Editing an antibody Fv against UPF0235 protein A2V45_07930

The target was the bacterial UPF0235 protein A2V45_07930, or possibly one domain of it. Its site centered on a short loop and the helices on either side. The binder was an antibody Fv.

Target sequence: MKGEGEARKKLLTVRVHPGSRKAKVEKLGEGEYRVHVLAPPEKGEANREVVAALADHFGLPPSRLRIVRGERSRIKLVALEPRG

Starting design: VH: EVKLVESGGDLVKPGGSLKLSCAASGFTSDVPYMSWVRQTPDKRLEWVATIRTVLDATYYPDSVKGRFTISRDNAKNTLYLQIDSLKSEDTAIYFCARGPTGTALSYWGQGTSVTVSS VL: DIVMTQSPATLSVTPGDRVSLSCRASQTVFQFLHWYQQKSHESPRLLIKFATTLESGIPSRFSGSGSGSDFTLSINSVEPEDVGVYYCQNSYTELSTFGGGTKLEIK

Backbone model:
């Protein structure tokens, strides 16, 4: 990351779509994403899948993403820190 | 059918440089990240570089930062590691490795040997 | 840096034994912990990804457990072909680190 511009913590609204054999991230709008995962959204595996898929999508390590709300919900609020 | 092949390892003197290559074949799509991992003579594994394919973001541990540079050439499906200012501690077998999803390293090459000796 | 500590350093067993290998992280890595096996003169091979998920093609006698900072790789009935060194790896941060390894031997 270059130091140009202000990198800020962002909050993403994530809609979890279960039952997908292949992880997929769709942007629905500014700060809104649908993430396709295999596990049901109320399980810890789904949370790991969401974090991994979004990390890959944004080119970040998992540590830059954290589910801050909705850990057992189909709708999760995810904090993203693009800078290290 | 997926295959990673490293090359470019050699015997070099301290302060020298090498460029390692990792040719990939059999991959049907880009993977999220590609890494170099070395194994020292005591059999310890040490991660030394990662490039994440989105934005080509690169990451290094402090032990090699400033001396090692990871890069890739998508047209040639090849990953590189430039290793400069070599030290005896850099003596190792250098593996390239890739993950198809997440950060687990599902694919490994057979390694290329780097020996730094005066 | 996240330090990954494996124990024991060497484990000598009899075929058929159930064994457990320990990996501890110096801080939470959640489920971003992977296990690798390296047999003599071979490259590492991924066994378990994300702490608990068996990689395709790996025998079901291997399993992983734990989350956060304490992780275990289990082999429910060791076979002679399982001889090798086992490594854990965190992938949670930019600085992906490996444990020092556990050497598994047959008595």
């Amino acid at each position: 990351m270059k130091g140009e511009g202000e990198a800020r913590k962002k909050l993403l609204t994530v809609r979890v779509h279960p039952g997908s054999r292949k992880a997929k991230v769709e942007k629905l709008g500014e700060g809104e994403y649908r993430v396709h995962v295999l596990a049901p959204p109320e399980k810890g595996e789904a949370n790991r899948e969401v974090v991994a898929a979004l990390a890959d999508h944004f080119g970040l390590p998992p540590s830059r993403l954290r589910i801050v709300r909705g850990e057992r919900s189909r709708i999760k609020l995810v904090a993203l820190e693009p800078r290290g | 059918e997926v295959k990673l092949v490293e090359s470019g390892g050699d015997l070099v003197k301290p302060g020298g440089s090498l460029k390692l290559s990792c040719a990939a074949s059999g991959f049907t799509s880009d993977v999220p990240y590609m890494s170099w991992v070395r194994q020292t003579p005591d059999k310890r594994l040490e991660w030394v570089a990662t490039i994440r394919t989105v934005l080509d973001a690169t990451y290094y541990p402090d032990s090699v930062k400033g001396r090692f540079t990871i890069s890739r050439d998508n047209a040639k499906n090849t990953l590189y590691l430039q290793i400069d200012s070599l030290k005896s501690e850099d003596t190792a077998i250098y593996f390239c490795a890739r993950g198809p999803t997440g950060t687990a390293l599902s694919y490994w090459g057979q390694g290329t040997s780097v020996t730094v000796s005066s | 840096d996240i330090v990954m500590t494996q124990s024991p350093a060497t484990l000598s067993v009899t075929p058929g034994d159930r064994v457990s290998l320990s990996c501890r992280a110096s801080q939470t890595v959640f489920q971003f912990l992977h296990w690798y096996q390296q047999k003599s003169h071979e490259s590492p091979r991924l066994l378990i990804k994300f702490a608990t998920t068996l990689e395709s093609g790996i025998p079901s006698r291997f399993s992983g457990s734990g989350s956060g900072s304490d992780f275990t790789l289990s082999i429910n009935s060791v076979e002679p072909e399982d001889v090798g060194v086992y490594y854990c790896q965190n992938s949670y941060t930019e600085l992906s680190t490996f444990g020092g390894g556990t050497k598994l031997e047959i008595k």

Every structure and outcome here came from computation rather than measurement. Binder residues carry H: for the heavy chain or L: for the light chain, and target residues have no prefix. Numbering is sequential along each chain.

At the start, H:P32 and the backbone of H:G102 met D56 in the helix before the loop, while H:R52 and H:V54 covered F58 and loop residues G59 and L60. L:Y92 lay against P62 and S63 in the following helix, and L:E94 formed a salt bridge with R64. L:Q31, L:F32 and L:F50 gathered around R48. Each step edited the template, meaning the best design so far, and only an improvement replaced it.

Step 1. With H:R52I, H:T101R and L:F50I engineered into the binder, the target was predicted to find it a far tighter partner. H:I52 gave up the arginine's hydrogen bond to the L60 backbone and rested on L60 and P61, a nonpolar surface suited to isoleucine. H:R101 formed a salt bridge with D56, which threonine had only grazed. The pose shifted, L:I50 and L:Q31 left R48, and H:Y33 reached G59 and P61. The charge pair and the nonpolar fit plausibly helped, although no edit was tested alone. All three were carried forward.

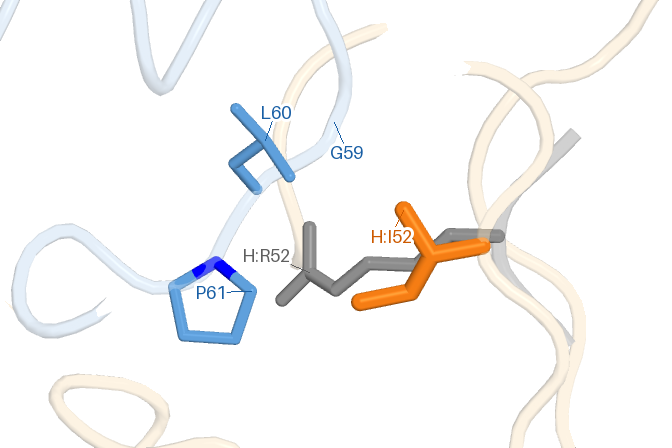
H:R52I beside G59, L60 and P61, with the old binder laid onto the new pose, the old side chain gray, the new one orange and target residues blue. Here and below, any dashes link polar atoms that lie close in one sampled model; the text goes by what most predictions agree on, which may be fewer bonds.

Step 2. Carrying H:V54L, H:Y59L and L:F32I, the binder was predicted to attach far less firmly. In the template, H:V54 touched F58 and L60, H:Y59 lay on P82 and hydrogen-bonded to its backbone, and L:F32 covered A52 and P62. The variant could not be placed reliably, so any cost of losing the aromatic rings and the tyrosine hydroxyl remained an inference.

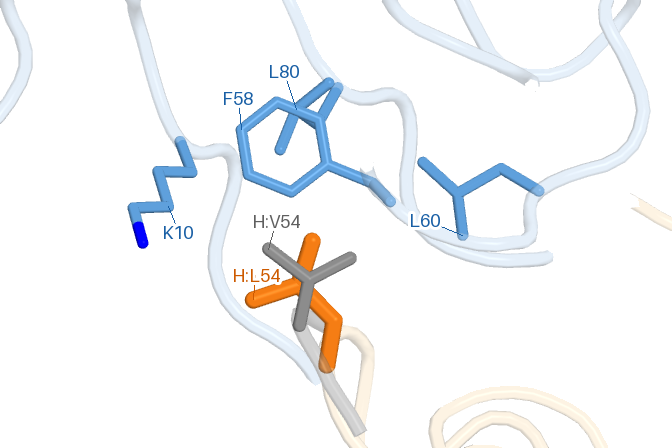
H:V54L with target residues K10, F58, L60 and L80.

Step 3. H:R101K and L:Y92F left the binder's modeled hold looser than the template's. Lysine still touched D56 but lacked the salt bridge, whereas phenylalanine kept the tyrosine's packing on P62 and S63 and its backbone hydrogen bonds. This pointed tentatively to the lysine: despite sharing arginine's charge, it lacks the broad guanidinium group that pairs well with a carboxylate.

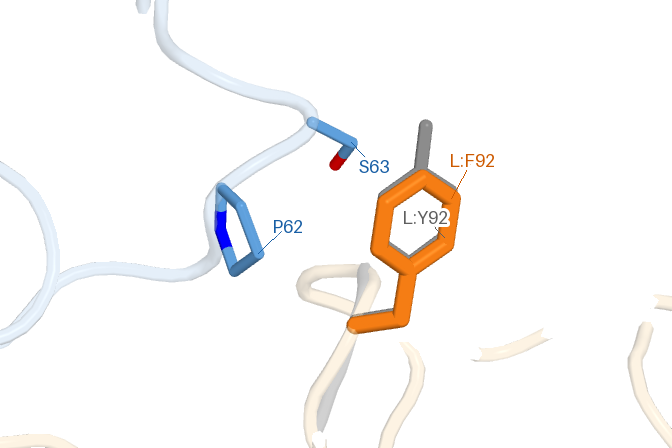
L:Y92F with target residues P62 and S63.

Step 4. H:Y33L and L:S91H were expected to weaken binding. Leucine kept the tyrosine's contact with G59 but lost P61. Histidine settled against P61, which serine had only brushed, while L:T93 came away from S63. The new contact with the proline apparently did not make up for the packing lost.

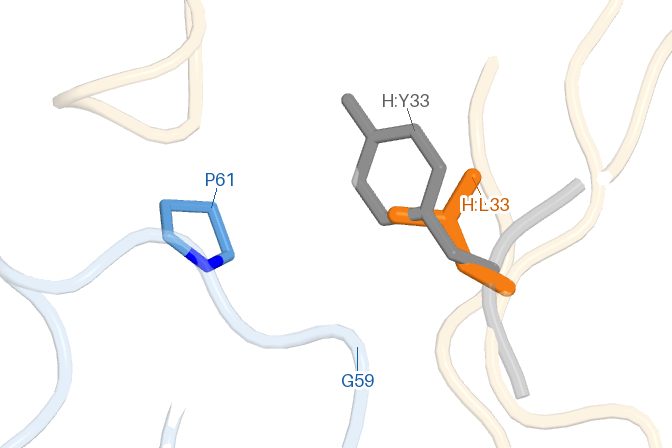
H:Y33L with target residues G59 and P61.

Step 5. The modeled complex suggested that H:R101H and L:Y92T loosened binding greatly. Histidine, shorter than arginine and usually neutral, scarcely reached D56. Threonine preserved the backbone hydrogen bonds to S63 but lost the ring's packing on P62 and S63, and L:E94 no longer rested against R64. Backbone bonding seemed unable to compensate for these side-chain losses.

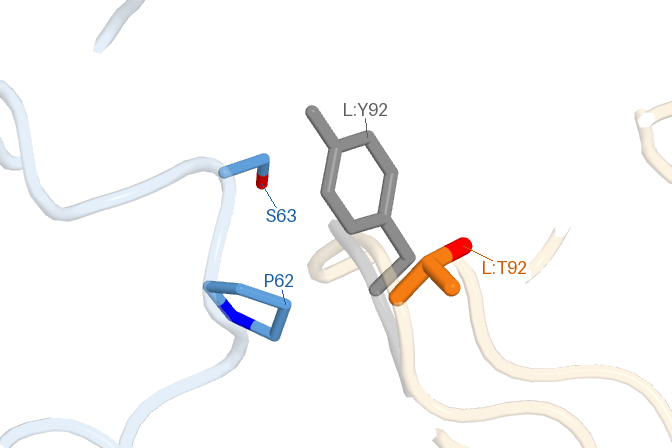
L:Y92T with target residues P62 and S63.

Step 6. With H:I52S, H:R101T and L:Y92F built in, the target was predicted to find the binder a much looser partner. No dependable pose emerged. Serine removed the nonpolar bulk that had met L60 and P61, and threonine removed the charge facing D56. These were likelier causes than the phenylalanine, which had preserved its contacts in step 3.

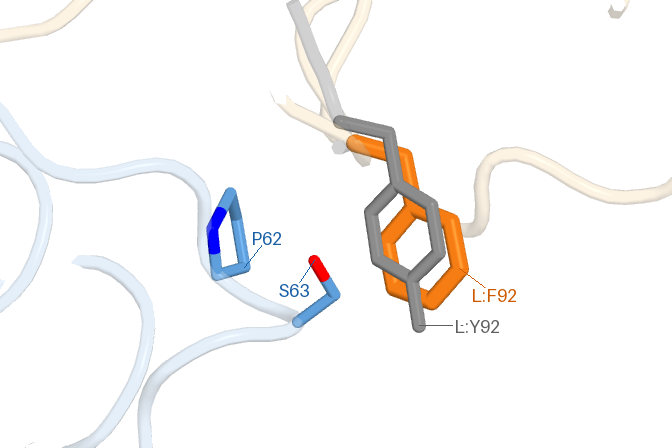
L:Y92F shown alongside P62 and S63.

Step 7. Carrying H:L55M, H:Y59F and L:E94L, the binder was expected to attach much less firmly. In the template, H:L55 nestled among L60, L80, E81 and P82, and L:E94 bonded to S63 and R64. Methionine brought a more flexible shape, phenylalanine lacked a hydroxyl to offer the P82 backbone, and leucine could not pair with R64. Any of these might have mattered, but the variant's placement was too uncertain to tell.

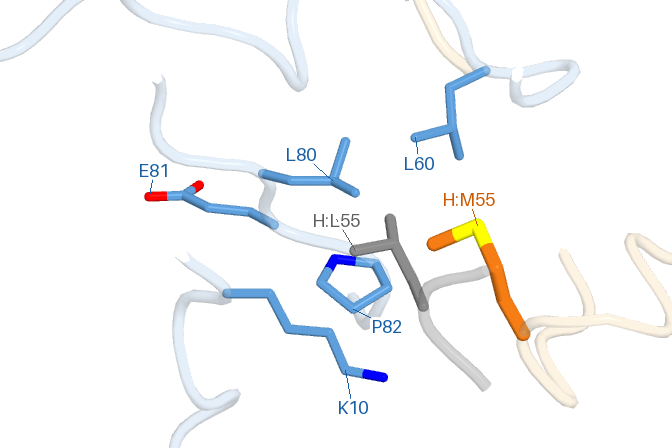
H:L55M with target residues K10, L60, L80, E81 and P82.

Step 8. H:I52F and H:L55S left the computed hold far looser than the template's. Phenylalanine added G59 to the isoleucine's contacts with L60 and P61, but serine kept none of the leucine's packing around L80 and P82. The binder shifted, pulling H:P32 off F58 and H:Y33 off the loop. A small polar residue probably suited that largely nonpolar patch poorly, and the larger ring may have displaced its neighbors.

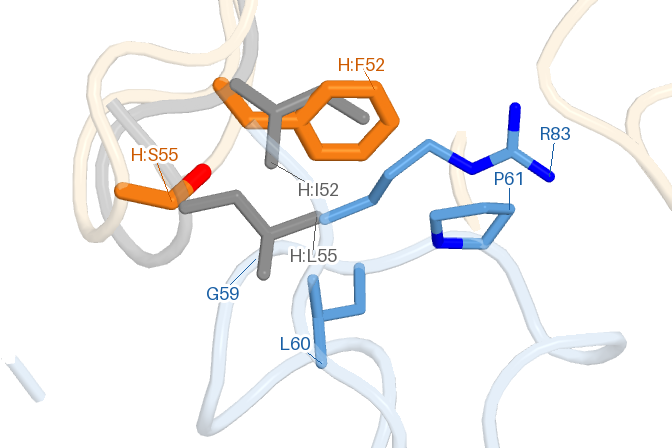
H:L55S and H:I52F with G59, L60, P61 and R83, the old binder laid onto the new pose.

Step 9. H:V54L and L:Y92V were expected to weaken binding sharply. Leucine reached L80 as well as F58 and L60, but the backbone hydrogen bond from this position to K10 disappeared. L:V92 kept P62 and the backbone bonds while losing packing on S63. Elsewhere, H:I52 left L60, H:Y59 stopped resting on P82, and the H:R101 salt bridge broke, suggesting that the altered shapes disturbed the wider fit.

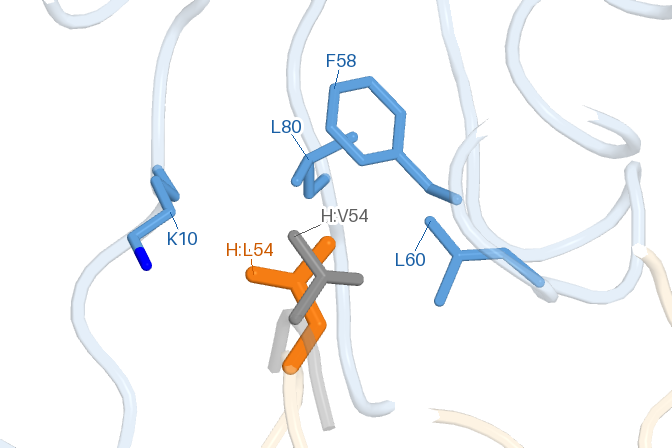
H:V54L shown alongside K10, F58, L60 and L80.

Step 10. Modeling suggested that H:Y33Q, H:V54S and L:E94R loosened binding greatly. Polar side chains replaced those that had covered the stretch from F58 to P61, and a positive charge replaced the glutamate paired with R64. Lost packing and charge repulsion were reasonable explanations, though there was no trustworthy pose to check them against.

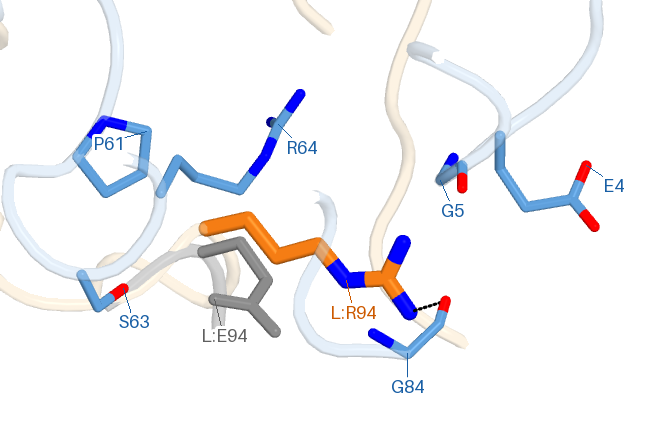
L:E94R with target residues including P61, S63 and R64.

Step 11. With H:I52F and H:R101T introduced, the target was predicted to find the binder a far looser partner. Phenylalanine again spanned G59, L60 and P61, while threonine only skimmed D56 and H57 in place of the salt bridge. H:Y33 and H:T103 lost their packing on P61, as did H:Y59 on P82. As in step 8, the ring may have crowded its neighbors, but its effect could not be separated from the accompanying edit.

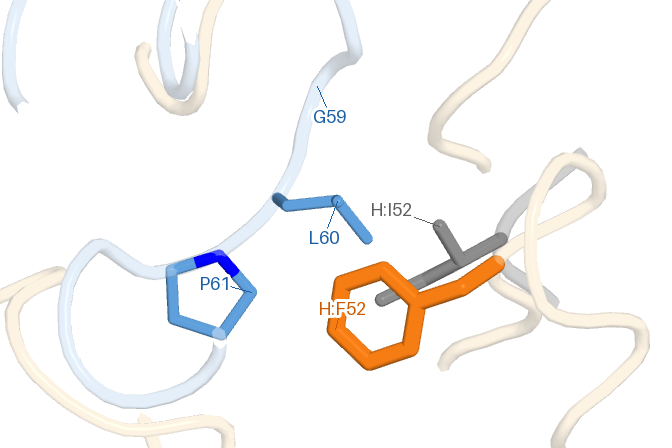
H:I52F with target residues G59, L60 and P61.

Step 12. Carrying H:G99S and H:A104Q, the binder was predicted to attach more firmly. Neither original residue had a lasting contact with the target. Serine likewise made none, glutamine only brushed D56, and H:Y33 lost P61, so the contacts did not explain the gain. The edits may have favored a useful shape of the loop bearing H:R101. Both entered the template.

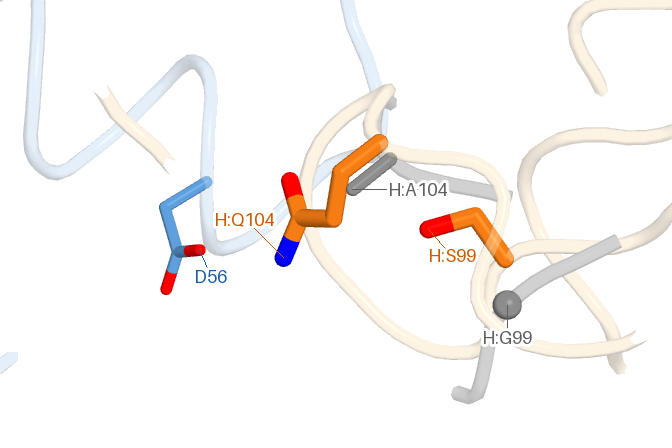
H:A104Q and H:G99S with target residue D56.

Step 13. H:Y33H and L:E94Y left the modeled hold far looser than the new template's. Histidine stayed on G59 and added a hydrogen bond to its backbone, and H:G102 gained one to D56. However, L:Y94 lay against R83, abandoning the glutamate's bonds to S63 and R64. H:I52 also lost P61, and H:L55 lost R64 and E81. The added hydrogen bonds apparently could not offset the missing charge pair and packing.

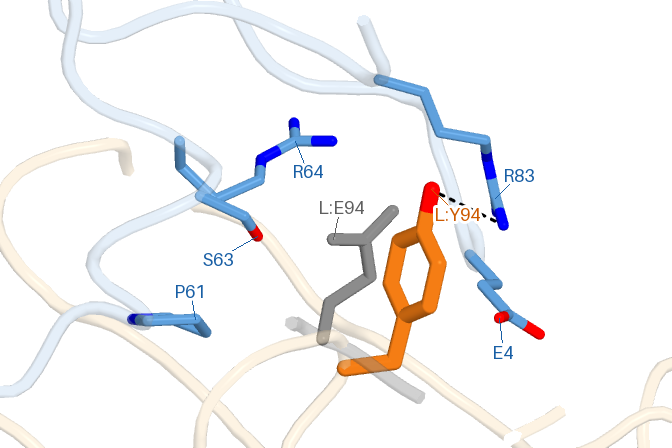
L:E94Y with target residues including S63, R64 and R83.

Step 14. H:R101Q, H:G102L and L:T93I were expected to weaken binding severely. The template held D56 through the H:R101 salt bridge and a backbone-to-backbone hydrogen bond from H:G102, while L:T93 touched S63. Glutamine removed the charge, leucine added bulk where glycine allowed a close approach, and isoleucine removed a hydroxyl near S63. With no reliable placement of the variant, their roles stayed conjectural.

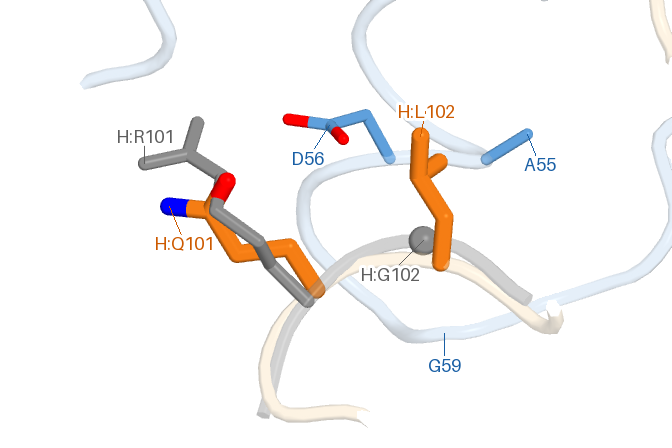
H:G102L and H:R101Q with A55, D56 and G59, the variant laid onto the earlier design's pose.

Step 15. The modeled complex suggested that H:R101P, L:S91N and L:Y92F loosened binding greatly. Asparagine, like serine, hardly met P61 and P62, and phenylalanine retained the tyrosine's contacts. Proline lost the D56 salt bridge, while H:V54 slipped off L80 and H:L55 off E81. The proline, which is uncharged and restricts the backbone, was the likeliest cause.

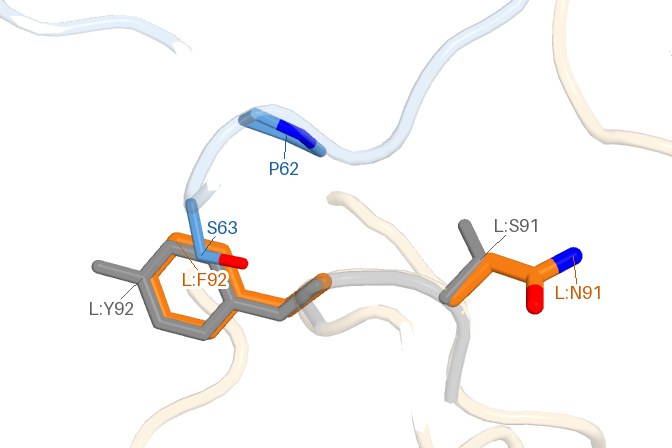
L:Y92F and L:S91N with target residues P62 and S63.

Step 16. With H:R101T and L:Y92G engineered in, the target was expected to find the binder a much looser partner. Threonine made only glancing contact with D56, and glycine lost both the tyrosine's packing and its backbone hydrogen bonds to S63. L:F32 gained A55, but H:V54 lost L80. Since threonine and valine had kept the S63 bonds, a side chain at L:92 may have helped position the backbone.

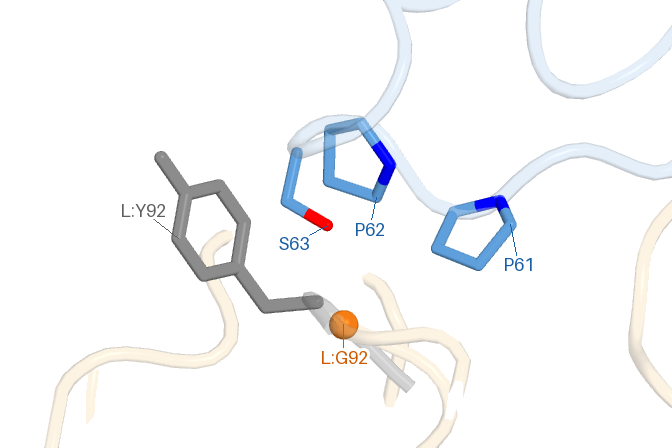
L:Y92G with target residues P61, P62 and S63.

Step 17. Carrying H:Y59H, L:Y92L and L:E94P, the binder was predicted to attach far less firmly. The shorter histidine lost the tyrosine's hydrogen bond and packing at P82. Leucine kept P62 and the backbone bonds but no longer lay against S63. Proline touched P61 and R64 without the glutamate's salt bridge or its bond to S63, and L:T93 also left S63. Losses on both chains probably added up.

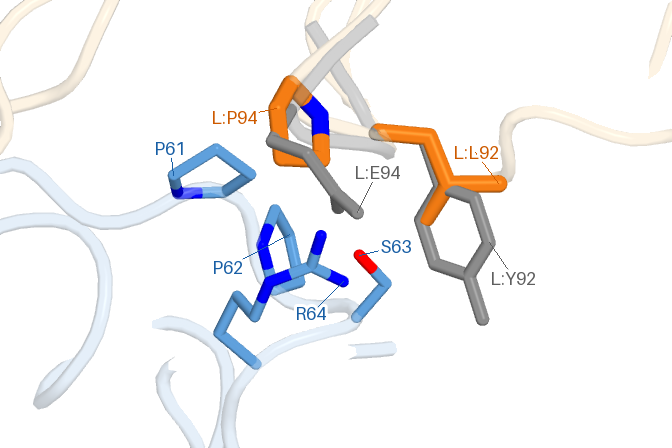
L:Y92L and L:E94P with target residues P61, P62, S63 and R64.

The best design overall came from step 12 and was predicted to bind far better than the start. It carried H:R52I, H:G99S, H:T101R, H:A104Q and L:F50I.

Final design: VH: EVKLVESGGDLVKPGGSLKLSCAASGFTSDVPYMSWVRQTPDKRLEWVATIITVLDATYYPDSVKGRFTISRDNAKNTLYLQIDSLKSEDTAIYFCARSPRGTQLSYWGQGTSVTVSS VL: DIVMTQSPATLSVTPGDRVSLSCRASQTVFQFLHWYQQKSHESPRLLIKIATTLESGIPSRFSGSGSGSDFTLSINSVEPEDVGVYYCQNSYTELSTFGGGTKLEIK

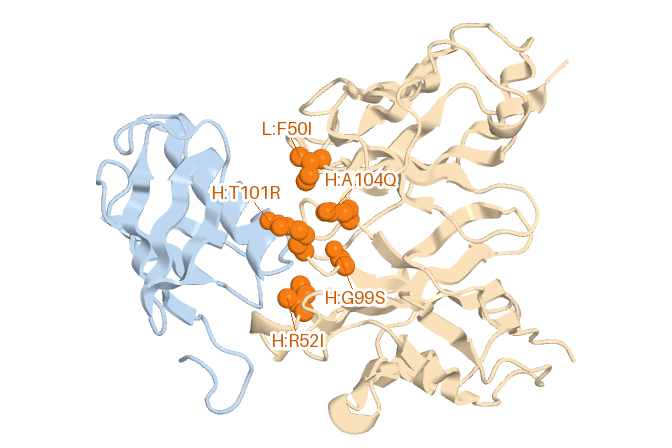
The whole final complex, with the target pale blue, the binder pale orange and side chains that differ from the start as orange spheres.

The predictions favored a binder that covered the G59 to P61 loop with nonpolar contacts and placed a salt bridge on either side. Because edits always came in groups, each preference was an inference. D56 was best served by arginine at H:101 beside glycine at H:102, and R64 by glutamate at L:94. The surface formed by F58, L60, P61, L80 and P82 suited branched nonpolar side chains: isoleucine at H:52, valine at H:54 and leucine at H:55. Aromatic rings completed the interface, with H:Y33 on G59, H:Y59 bonded to P82, L:F32 on A52 and P62, and L:Y92 on P62 and S63. H:S99 and H:Q104 were favored as a pair despite little direct contact.

The predictions disfavored designs that replaced either salt-bridging residue, even with lysine at H:101, or that enlarged H:I52 or H:V54, put serine on the nonpolar patch, or traded the contacting rings for smaller side chains.